Substitutions in a nanobody modelled against LptC

The nanobody covers a surface of β-strands and adjoining loops on the lipopolysaccharide export system protein LptC from Candidatus Nitrosacidococcus. The strands offer aliphatic and aromatic side chains, and the loops carry several acidic ones. All structures and binding outcomes described here are computed, and none is measured.

Target sequence, possibly one domain of the protein: MDNFISTEIDEQGLPHHTLSGPRMVHYSENDVIDVTTPYIVFYQKDISPKWSAISERGLTKGNSDRIFLIGKVVIHQLDENGIEMDDMTIFTRNVRIELEKKYAETSQPTTMLSPSGRTDSVGARLYFNEDRVELISQVKGDYVSTGKP

Starting nanobody: QVQLVESGGGLVQAGGSLRLSCAASRRTSSIKSMAWFRQAPGKEREFVAKILDFADATTYGDSVKGRFTISRDKGKNTVYLQMDSLKPEDTAVYYCAAGLSYGNYLPEEYFTYWGQGTQVTVSS

Structure prediction before any mutation:
Amino acid sequence: MDNFISTEIDEQGLPHHTLSGPRMVHYSENDVIDVTTPYIVFYQKDISPKWSAISERGLTKGNSDRIFLIGKVVIHQLDENGIEMDDMTIFTRNVRIELEKKYAETSQPTTMLSPSGRTDSVGARLYFNEDRVELISQVKGDYVSTGKP
Amino acid sequence: QVQLVESGGGLVQAGGSLRLSCAASRRTSSIKSMAWFRQAPGKEREFVAKILDFADATTYGDSVKGRFTISRDKGKNTVYLQMDSLKPEDTAVYYCAAGLSYGNYLPEEYFTYWGQGTQVTVSS
């Protein structure tokens, strides 16, 4: 399937998340779904902020709540118009996402960019409903010492 | 803020090739995708190709897949559309567009900046 979009609706009839990409292949033998360049958007009921994640490849199974984002992964907060914010960005690899919980985690090296600067770690947990990022270990920060915001 | 300028259009015989270029007036990290659209007389604007600022991932419309290639230069100021095996059906005005999001379904509203267009005419 090419140029697909899948939208999940919550219990109130509002968008919960979307998954989209240029190509998806479903292997019926083992029920694996392989997504090229998956793009996920998580919505919040009060509209702000939202989150997006994009990776090189995604793997999931039919009826699974879990998707594995494989390779390079970039995660952004979105502004009120759904546009990726450059100063709220997380770079990492190999992220496991739990779609219903709007939760993600990785054990890989992670870089977080924020208005206050850059923070590096090994491992991260992301709680999209709470707009919260936990950096797990080896946390090192480089902060903006001059210039605007 | 960003201006897009297309070039490389012209007249070519069926089976020939053309290369379109789209130069952005300035580089900005907020641009997440660049795309080509086309519009033939009396038809609605059609998606042709998109390239993301993520792993240079590309997407093509069904009618051009296998014949057209979108690419960009190392500076990311210029995007190209290599058009091979051209058919009369490819005759259209080709527009460059730039988007601020990685969105993967391709409605025109996802693209914030648009060029003026360049004419491509394929004769038999």
């Amino acid at each position: 399937m090419d140029n697909f979009i899948s939208t999940e609706i919550d219990e109130q009839g509002l968008p919960h998340h979307t998954l989209s990409g240029p190509r998806m292949v479903h292997y019926s033998e083992n029920d694996v779904i392989d997504v090229t360049t998956p793009y996920i958007v998580f919505y919040q009921k009060d509209i702000s902020p939202k989150w997006s994640a994009i990776s090189e490849r995604g793997l999931t199974k039919g009826n699974s709540d879990r998707i594995f984002l494989i390779g390079k992964v970039v995660i952004h907060q979105l502004d009120e118009n759904g546009i990726e914010m450059d100063d709220m960005t997380i770079f990492t690899r190999n992220v496991r996402i739990e779609l219903e919980k709007k939760y993600a985690e990785t054990s890989q090296p992670t870089t977080m960019l924020s208005p206050s600067g850059r923070t590096d770690s090994v491992g991260a947990r992301l709680y999209f409903n709470e707009d919260r990022v936990e950096l797990i270990s080896q946390v090192k920060g480089d902060y903006v010492s001059t210039g605007k915001p | 803020q960003v201006q897009l300028v297309e070039s490389g259009g012209g007249l070519v015989q069926a089976g020939g090739s053309l290369r379109l270029s789209c130069a952005a007036s300035r580089r900005t990290s907020s641009i997440k995708s660049m795309a080509w659209f086309r519009q033939a007389p009396g038809k609605e604007r059609e998606f042709v190709a998109k390239i993301l600022d993520f792993a240079d991932a590309t997407t093509y419309g069904d009618s051009v897949k296998g014949r057209f290639t979108i690419s960009r230069d190392k500076g990311k100021n210029t995007v190209y559309l290599q058009m091979d095996s051209l058919k009369p059906e490819d005759t259209a005005v080709y527009y460059c567009a730039a988007g601020l999001s990685y969105g993967n379904y391709l409605p025109e509203e996802y693209f914030t900046y648009w060029g003026q267009g360049t004419q491509v005419t394929v004769s038999s």

Numbering runs sequentially along each chain rather than by an antibody scheme, and substitutions always refer to the binder.

In the starting model, CDR1 residues S29, S30 and K32 make polar contacts with target D86. In CDR2, F54 lies across target T37, I54, S55, E56, K72 and V74. CDR3 reaches target I5, Y39, I54, I83 and E84. This design is the first lead, and each candidate is made from and compared with the current lead.

Candidate 1. S30->Y with L52->F is predicted to diminish binding sharply. Y30 keeps the backbone hydrogen bond to target D86. F52 packs on target T37, whereas the leucine only grazes T37 and I54. These contacts do not explain the decline, and the lead is unchanged.

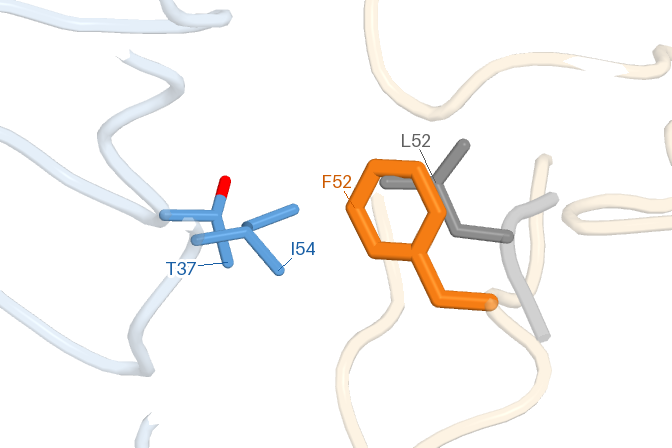
L52->F beside target T37 and I54, with the old side chain in gray, the new one in orange and target residues in blue, as in all close-ups. In every panel, a dashed line is a polar contact in that particular model; the text goes by what most predictions agree on, which may be fewer bonds.

Candidate 2. With A57->I and L106->R, predicted affinity decreases. I57 rests on target T37 as the alanine does, and R106 reaches target N3, where the leucine has no steady contact. The contacts show no clear cause for the loss, and neither substitution is kept.

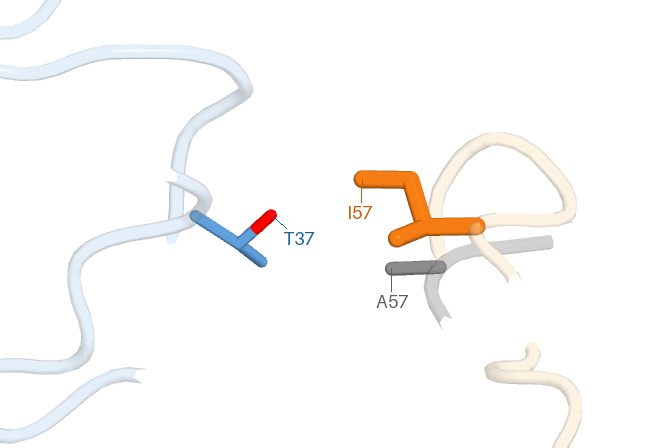
A57->I next to target T37.

Candidate 3. F54->R and A57->G are computed to be strongly unfavorable, and the binder can no longer be placed reliably. In the current lead, which stays, F54 covers the target strands around I54 and V74, and A57 touches target T37. Arginine puts a charge on that partly nonpolar patch, while glycine removes a methyl group and loosens the backbone. Either could contribute.

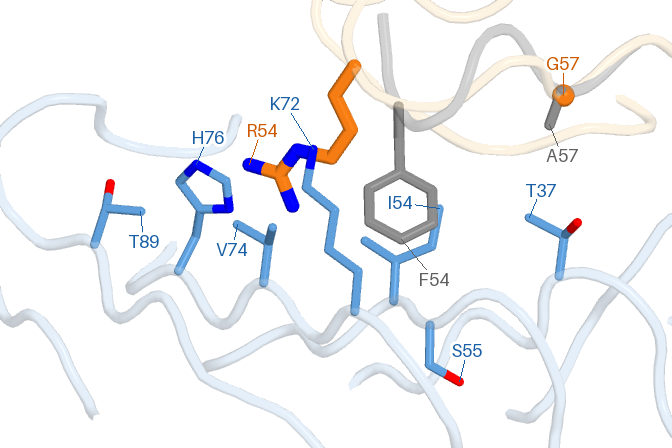
F54->R and A57->G laid onto the earlier design's pose, near target T37, I54, K72 and V74.

Candidate 4. The modelled interface deteriorates with T58->I and G103->L. I58 loses a faint contact with target P22, and L103 presses on target Y39, which the glycine only brushes. Binder K32 and N104 gain packing on target E84 and P22, respectively, but binder S101 loses its hydrogen bond to E84. A side chain at 103 may disturb the seating of CDR3. The pair is dropped.

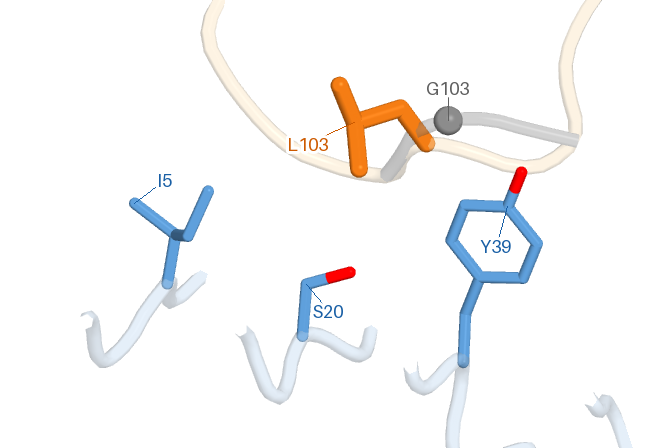
G103->L among target I5, S20 and Y39.

Candidate 5. F54->Y with A55->F is predicted to strengthen binding. F55 spreads over target I54, S55, E56, K72 and V74, where the alanine barely reaches E56, and takes over most of the former F54 footprint. Y54 packs on target K72, V74 and F91 and forms a backbone hydrogen bond with K72. Adjacent rings plausibly bury more of the strand surface, outweighing the packing that binder Y102 loses on target E84. This becomes the current lead.

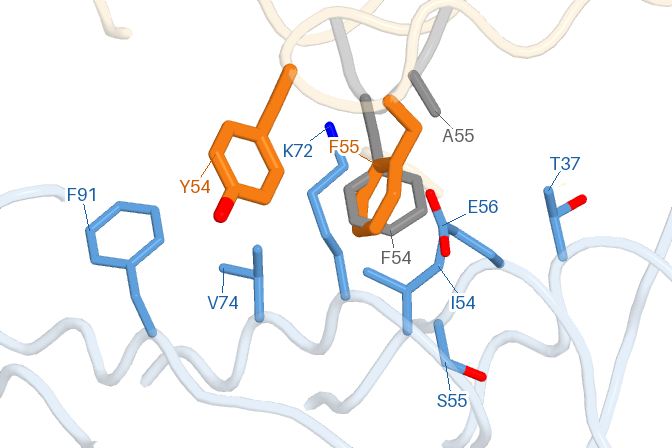
F54->Y and A55->F over target I54, S55, E56, K72, V74 and F91.

Candidate 6. On introducing L52->A, S101->G and Y102->H, predicted affinity decreases steeply. The pose shifts, A52 leaves target T37, and G101 gives up the serine's hydrogen bonds to target Y39 and E84. H102 trades packing on target Y39 and I54 for hydrogen bonds and packing with E84. Binder S29 and Y54 lose their bonds to target D86 and K72, respectively. New bonds from binder Y54 to target H76 and binder N104 to target S20 apparently do not compensate, and the lead stands.

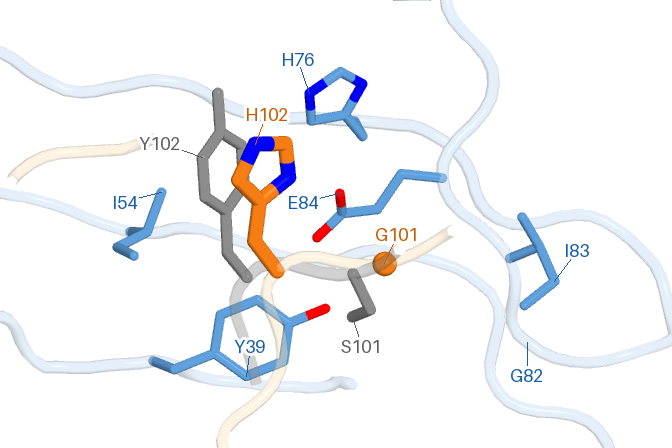
Y102->H and S101->G near target Y39, I54, H76 and E84.

Candidate 7. A57->P and L106->W are predicted to weaken binding greatly, leaving no dependable pose. The original residues only skim target T37 and N3, respectively, so lost contacts seem an unlikely cause. Proline may distort CDR2, or tryptophan may be too bulky. Both are discarded.

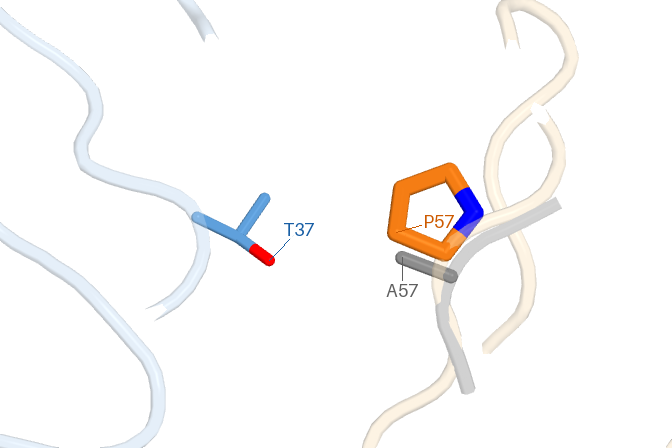
A57->P beside target T37.

Candidate 8. With S30->I and Y102->A, the modelled interface improves. I30 loses a marginal contact with target D86. A102 leaves target I54, still packs on target Y39, and adds packing and a backbone hydrogen bond with target E84. Binder Y54 moves from target K72 and F91 to pack on I54 and hydrogen-bond to H76, while binder Y105 gains target Y39. The smaller residue at 102 may make room for these rings, although its effect is not isolated. Both substitutions enter the current lead.

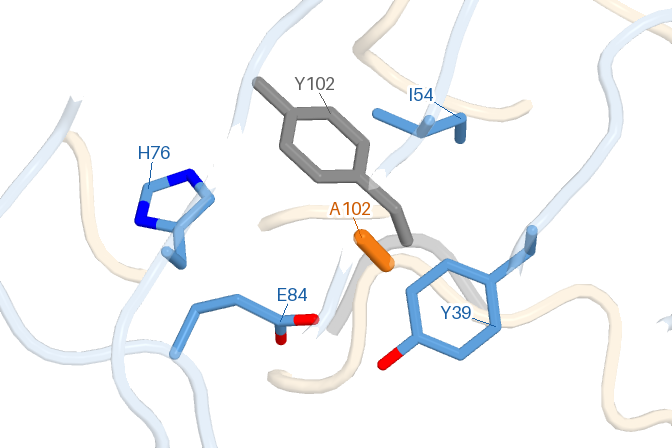
Y102->A near target Y39, I54, H76 and E84.

Candidate 9. S29->F with I30->S leaves predicted affinity essentially unchanged. F29 gives up a faint contact with target D86 and S30 picks one up, so the two changes may offset each other. The current lead is retained.

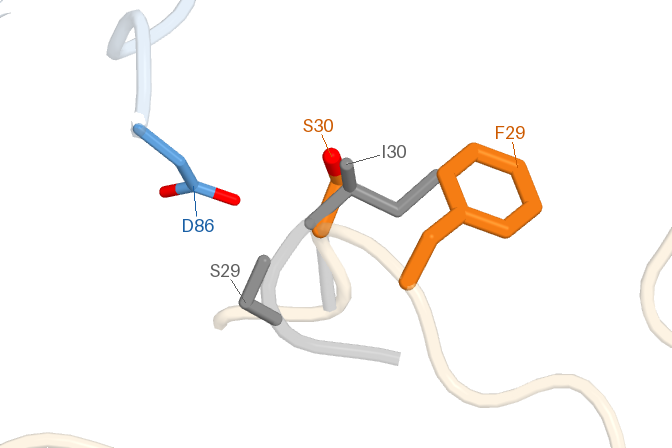
S29->F and I30->S by target D86.

Candidate 10. L52->Q and N104->L are computed to be highly unfavorable. Q52 grazes target T37 and I54 just as the leucine does, and L104 replaces the asparagine against target P22. With contacts so similar, the cause is unclear, and neither is carried forward.

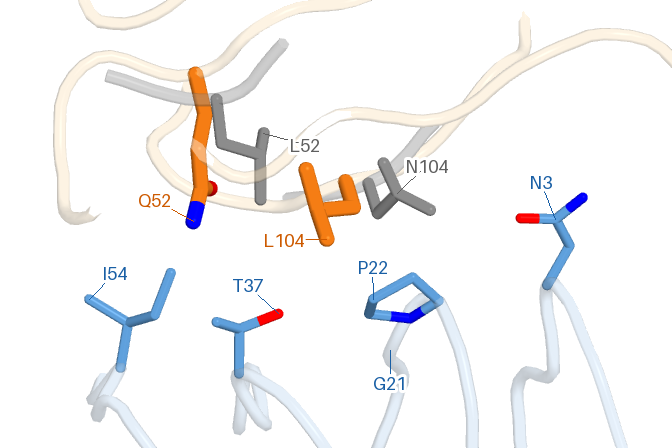
N104->L and L52->Q with target N3, P22, T37 and I54.

Candidate 11. The pair Y105->H and L106->Y is predicted to diminish binding. Y105 packs on target I5 and Y39, whereas H105 only brushes I5 and its neighbors. Y106 keeps the packing on target N3 and adds a backbone hydrogen bond to it. The smaller, more polar ring at 105 probably costs more than that bond returns. The lead holds.

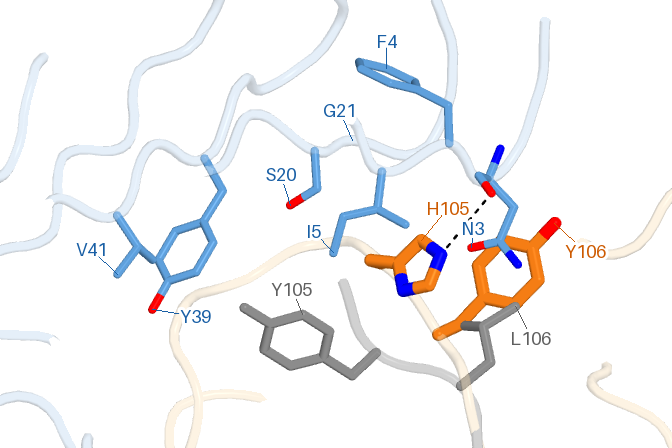
Y105->H and L106->Y near target N3, I5, S20 and Y39.

Candidate 12. With Y54->P, T59->K and N104->D, the modelled interface deteriorates severely and no trustworthy pose remains. Proline cannot reproduce the ring packing of Y54 on target I54 and V74, or its hydrogen bond to H76. The other substitutions add charges near target P22, so the loss cannot be assigned to one position. All are set aside.

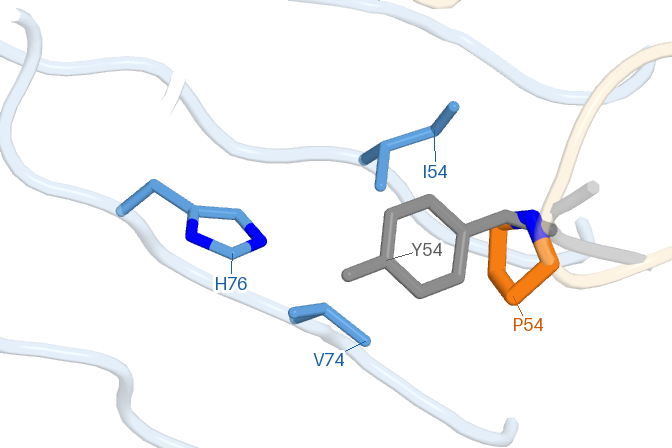
Y54->P laid onto the earlier design's pose, with target I54, V74 and H76.

Candidate 13. Predicted affinity decreases drastically with F55->P, L100->K and G103->A, and the binder's placement is uncertain. The substitutions remove the ring covering target I54, S55, E56 and K72, put a charge where leucine meets target I83, and add a methyl group near target Y39. Lost nonpolar packing is a plausible cause. The current lead remains.

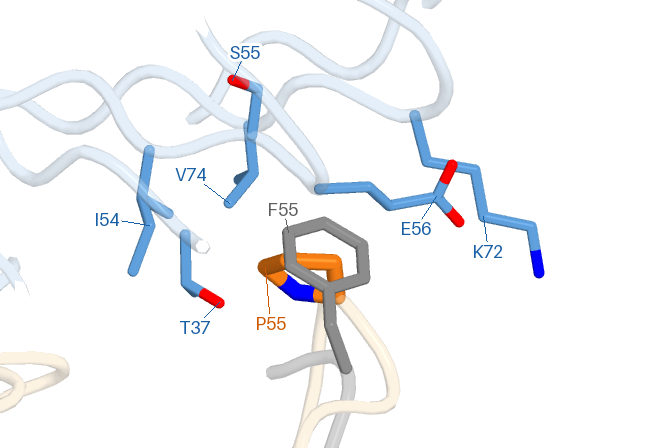
F55->P near target I54, S55, E56 and K72.

Candidate 14. L100->I, A102->Y and Y105->V together are predicted to weaken binding. I100 still meets target I83, and V105 keeps target I5 but loses Y39. Y102 extends to target I54 and H76 but lacks the alanine's backbone hydrogen bond to target E84. Binder Y54 gives up I54 and its H76 bond and returns to target K72 and F91, suggesting that the two tyrosines compete for space. Contact with target T37 passes from binder A57 to L52. The candidate is not adopted.

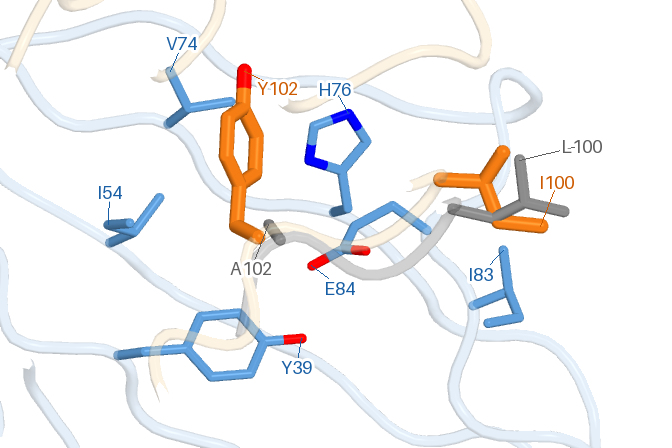
A102->Y and L100->I with target Y39, I54, H76, I83 and E84.

Candidate 15. I30->S, A57->T and Y105->F are predicted to boost binding. S30, back from the starting sequence, forms a backbone hydrogen bond with target D86, which I30 does not steadily contact. T57 keeps the packing on target T37 and adds a hydrogen bond, which isoleucine in candidate 2 does not supply. F105 still packs on target I5 and Y39 without the hydroxyl. The new polar contacts may explain the gain, and this becomes the current lead.

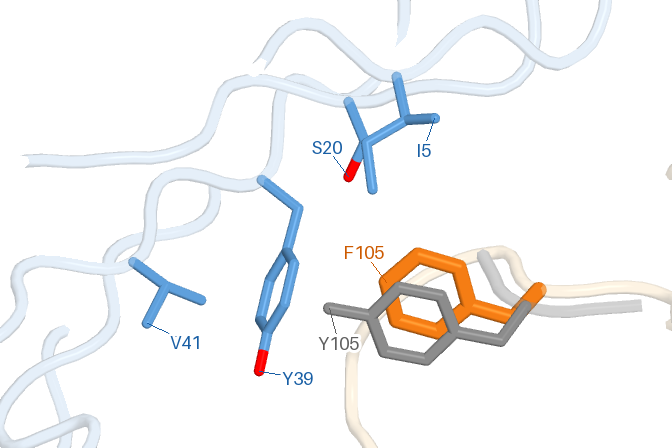
Y105->F among target I5, S20, Y39 and V41.

Candidate 16. S29->F with G103->A is computed to be markedly unfavorable. F29 forfeits the serine's hydrogen bond to target D86. A103 packs on target Y39, while binder F105 loses Y39 and binder A102 loses its packing on target E84. As in candidate 4, a side chain at 103 may unsettle its neighbors. Neither substitution is kept.

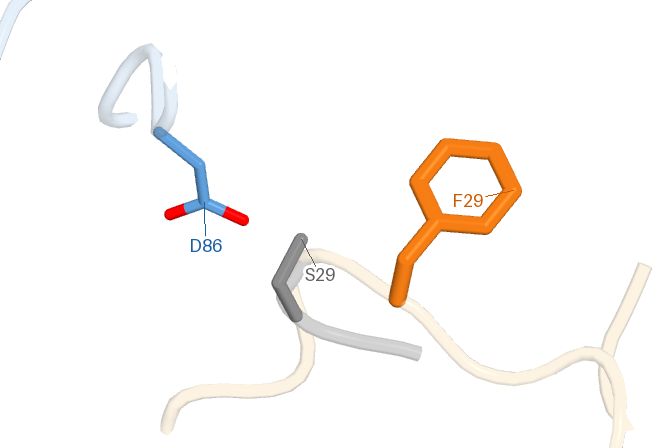
S29->F next to target D86.

Candidate 17. With S29->F and L106->K, predicted affinity decreases substantially. K106 packs on target N3 as the leucine does, but F29 again loses the hydrogen bond to target D86. That bond may matter, since S29->F is tolerated in candidate 9, where the lead lacks it, although the accompanying substitutions differ. The lead is unchanged.

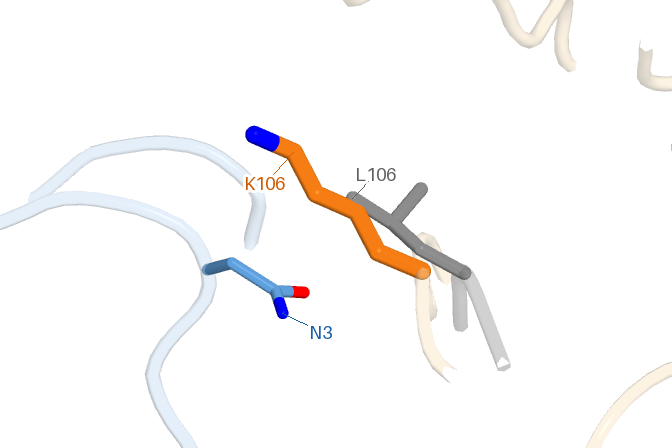
L106->K beside target N3.

The best design overall is candidate 15, which carries F54->Y, A55->F, A57->T, Y102->A and Y105->F relative to the start. Its interface is modelled with confidence, and it is predicted to bind far more strongly than the starting nanobody.

Final nanobody: QVQLVESGGGLVQAGGSLRLSCAASRRTSSIKSMAWFRQAPGKEREFVAKILDYFDTTTYGDSVKGRFTISRDKGKNTVYLQMDSLKPEDTAVYYCAAGLSAGNFLPEEYFTYWGQGTQVTVSS

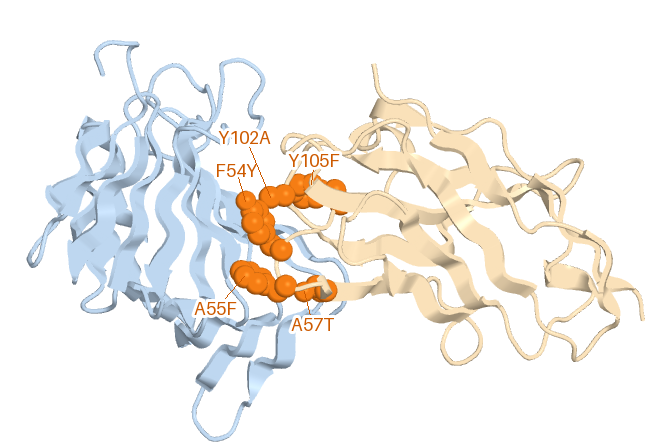
The whole final complex, with the target in pale blue, the binder in pale orange and side chains that differ from the start as orange spheres.

Because every candidate combines substitutions, preferences at single positions are inferences. The predictions favor aromatic cover of the target strands, with binder Y54 on target I54, V74 and H76, binder F55 on target I54, S55, E56 and K72, and binder F105 on target I5 and Y39. Between these rings they favor small residues, namely alanine at binder 102, whose backbone bonds to target E84, and glycine at 103. Around this core, they favor serines at binder 29 and 30 and lysine at 32 facing target D86, and threonine at 57 hydrogen-bonding to target T37. Binder L100, N104 and L106 complete the interface against target I83, P22 and N3, respectively.

The predictions disfavor candidates with proline in CDR2, a charge in place of binder Y54 or L100, a non-glycine residue at 103, or histidine or valine at 105. Every candidate that replaces binder L52 is also predicted to bind far more weakly, although its light contacts do not show why. Added bulk that displaces a neighboring ring or hydrogen bond is best avoided, even when it makes new contacts of its own.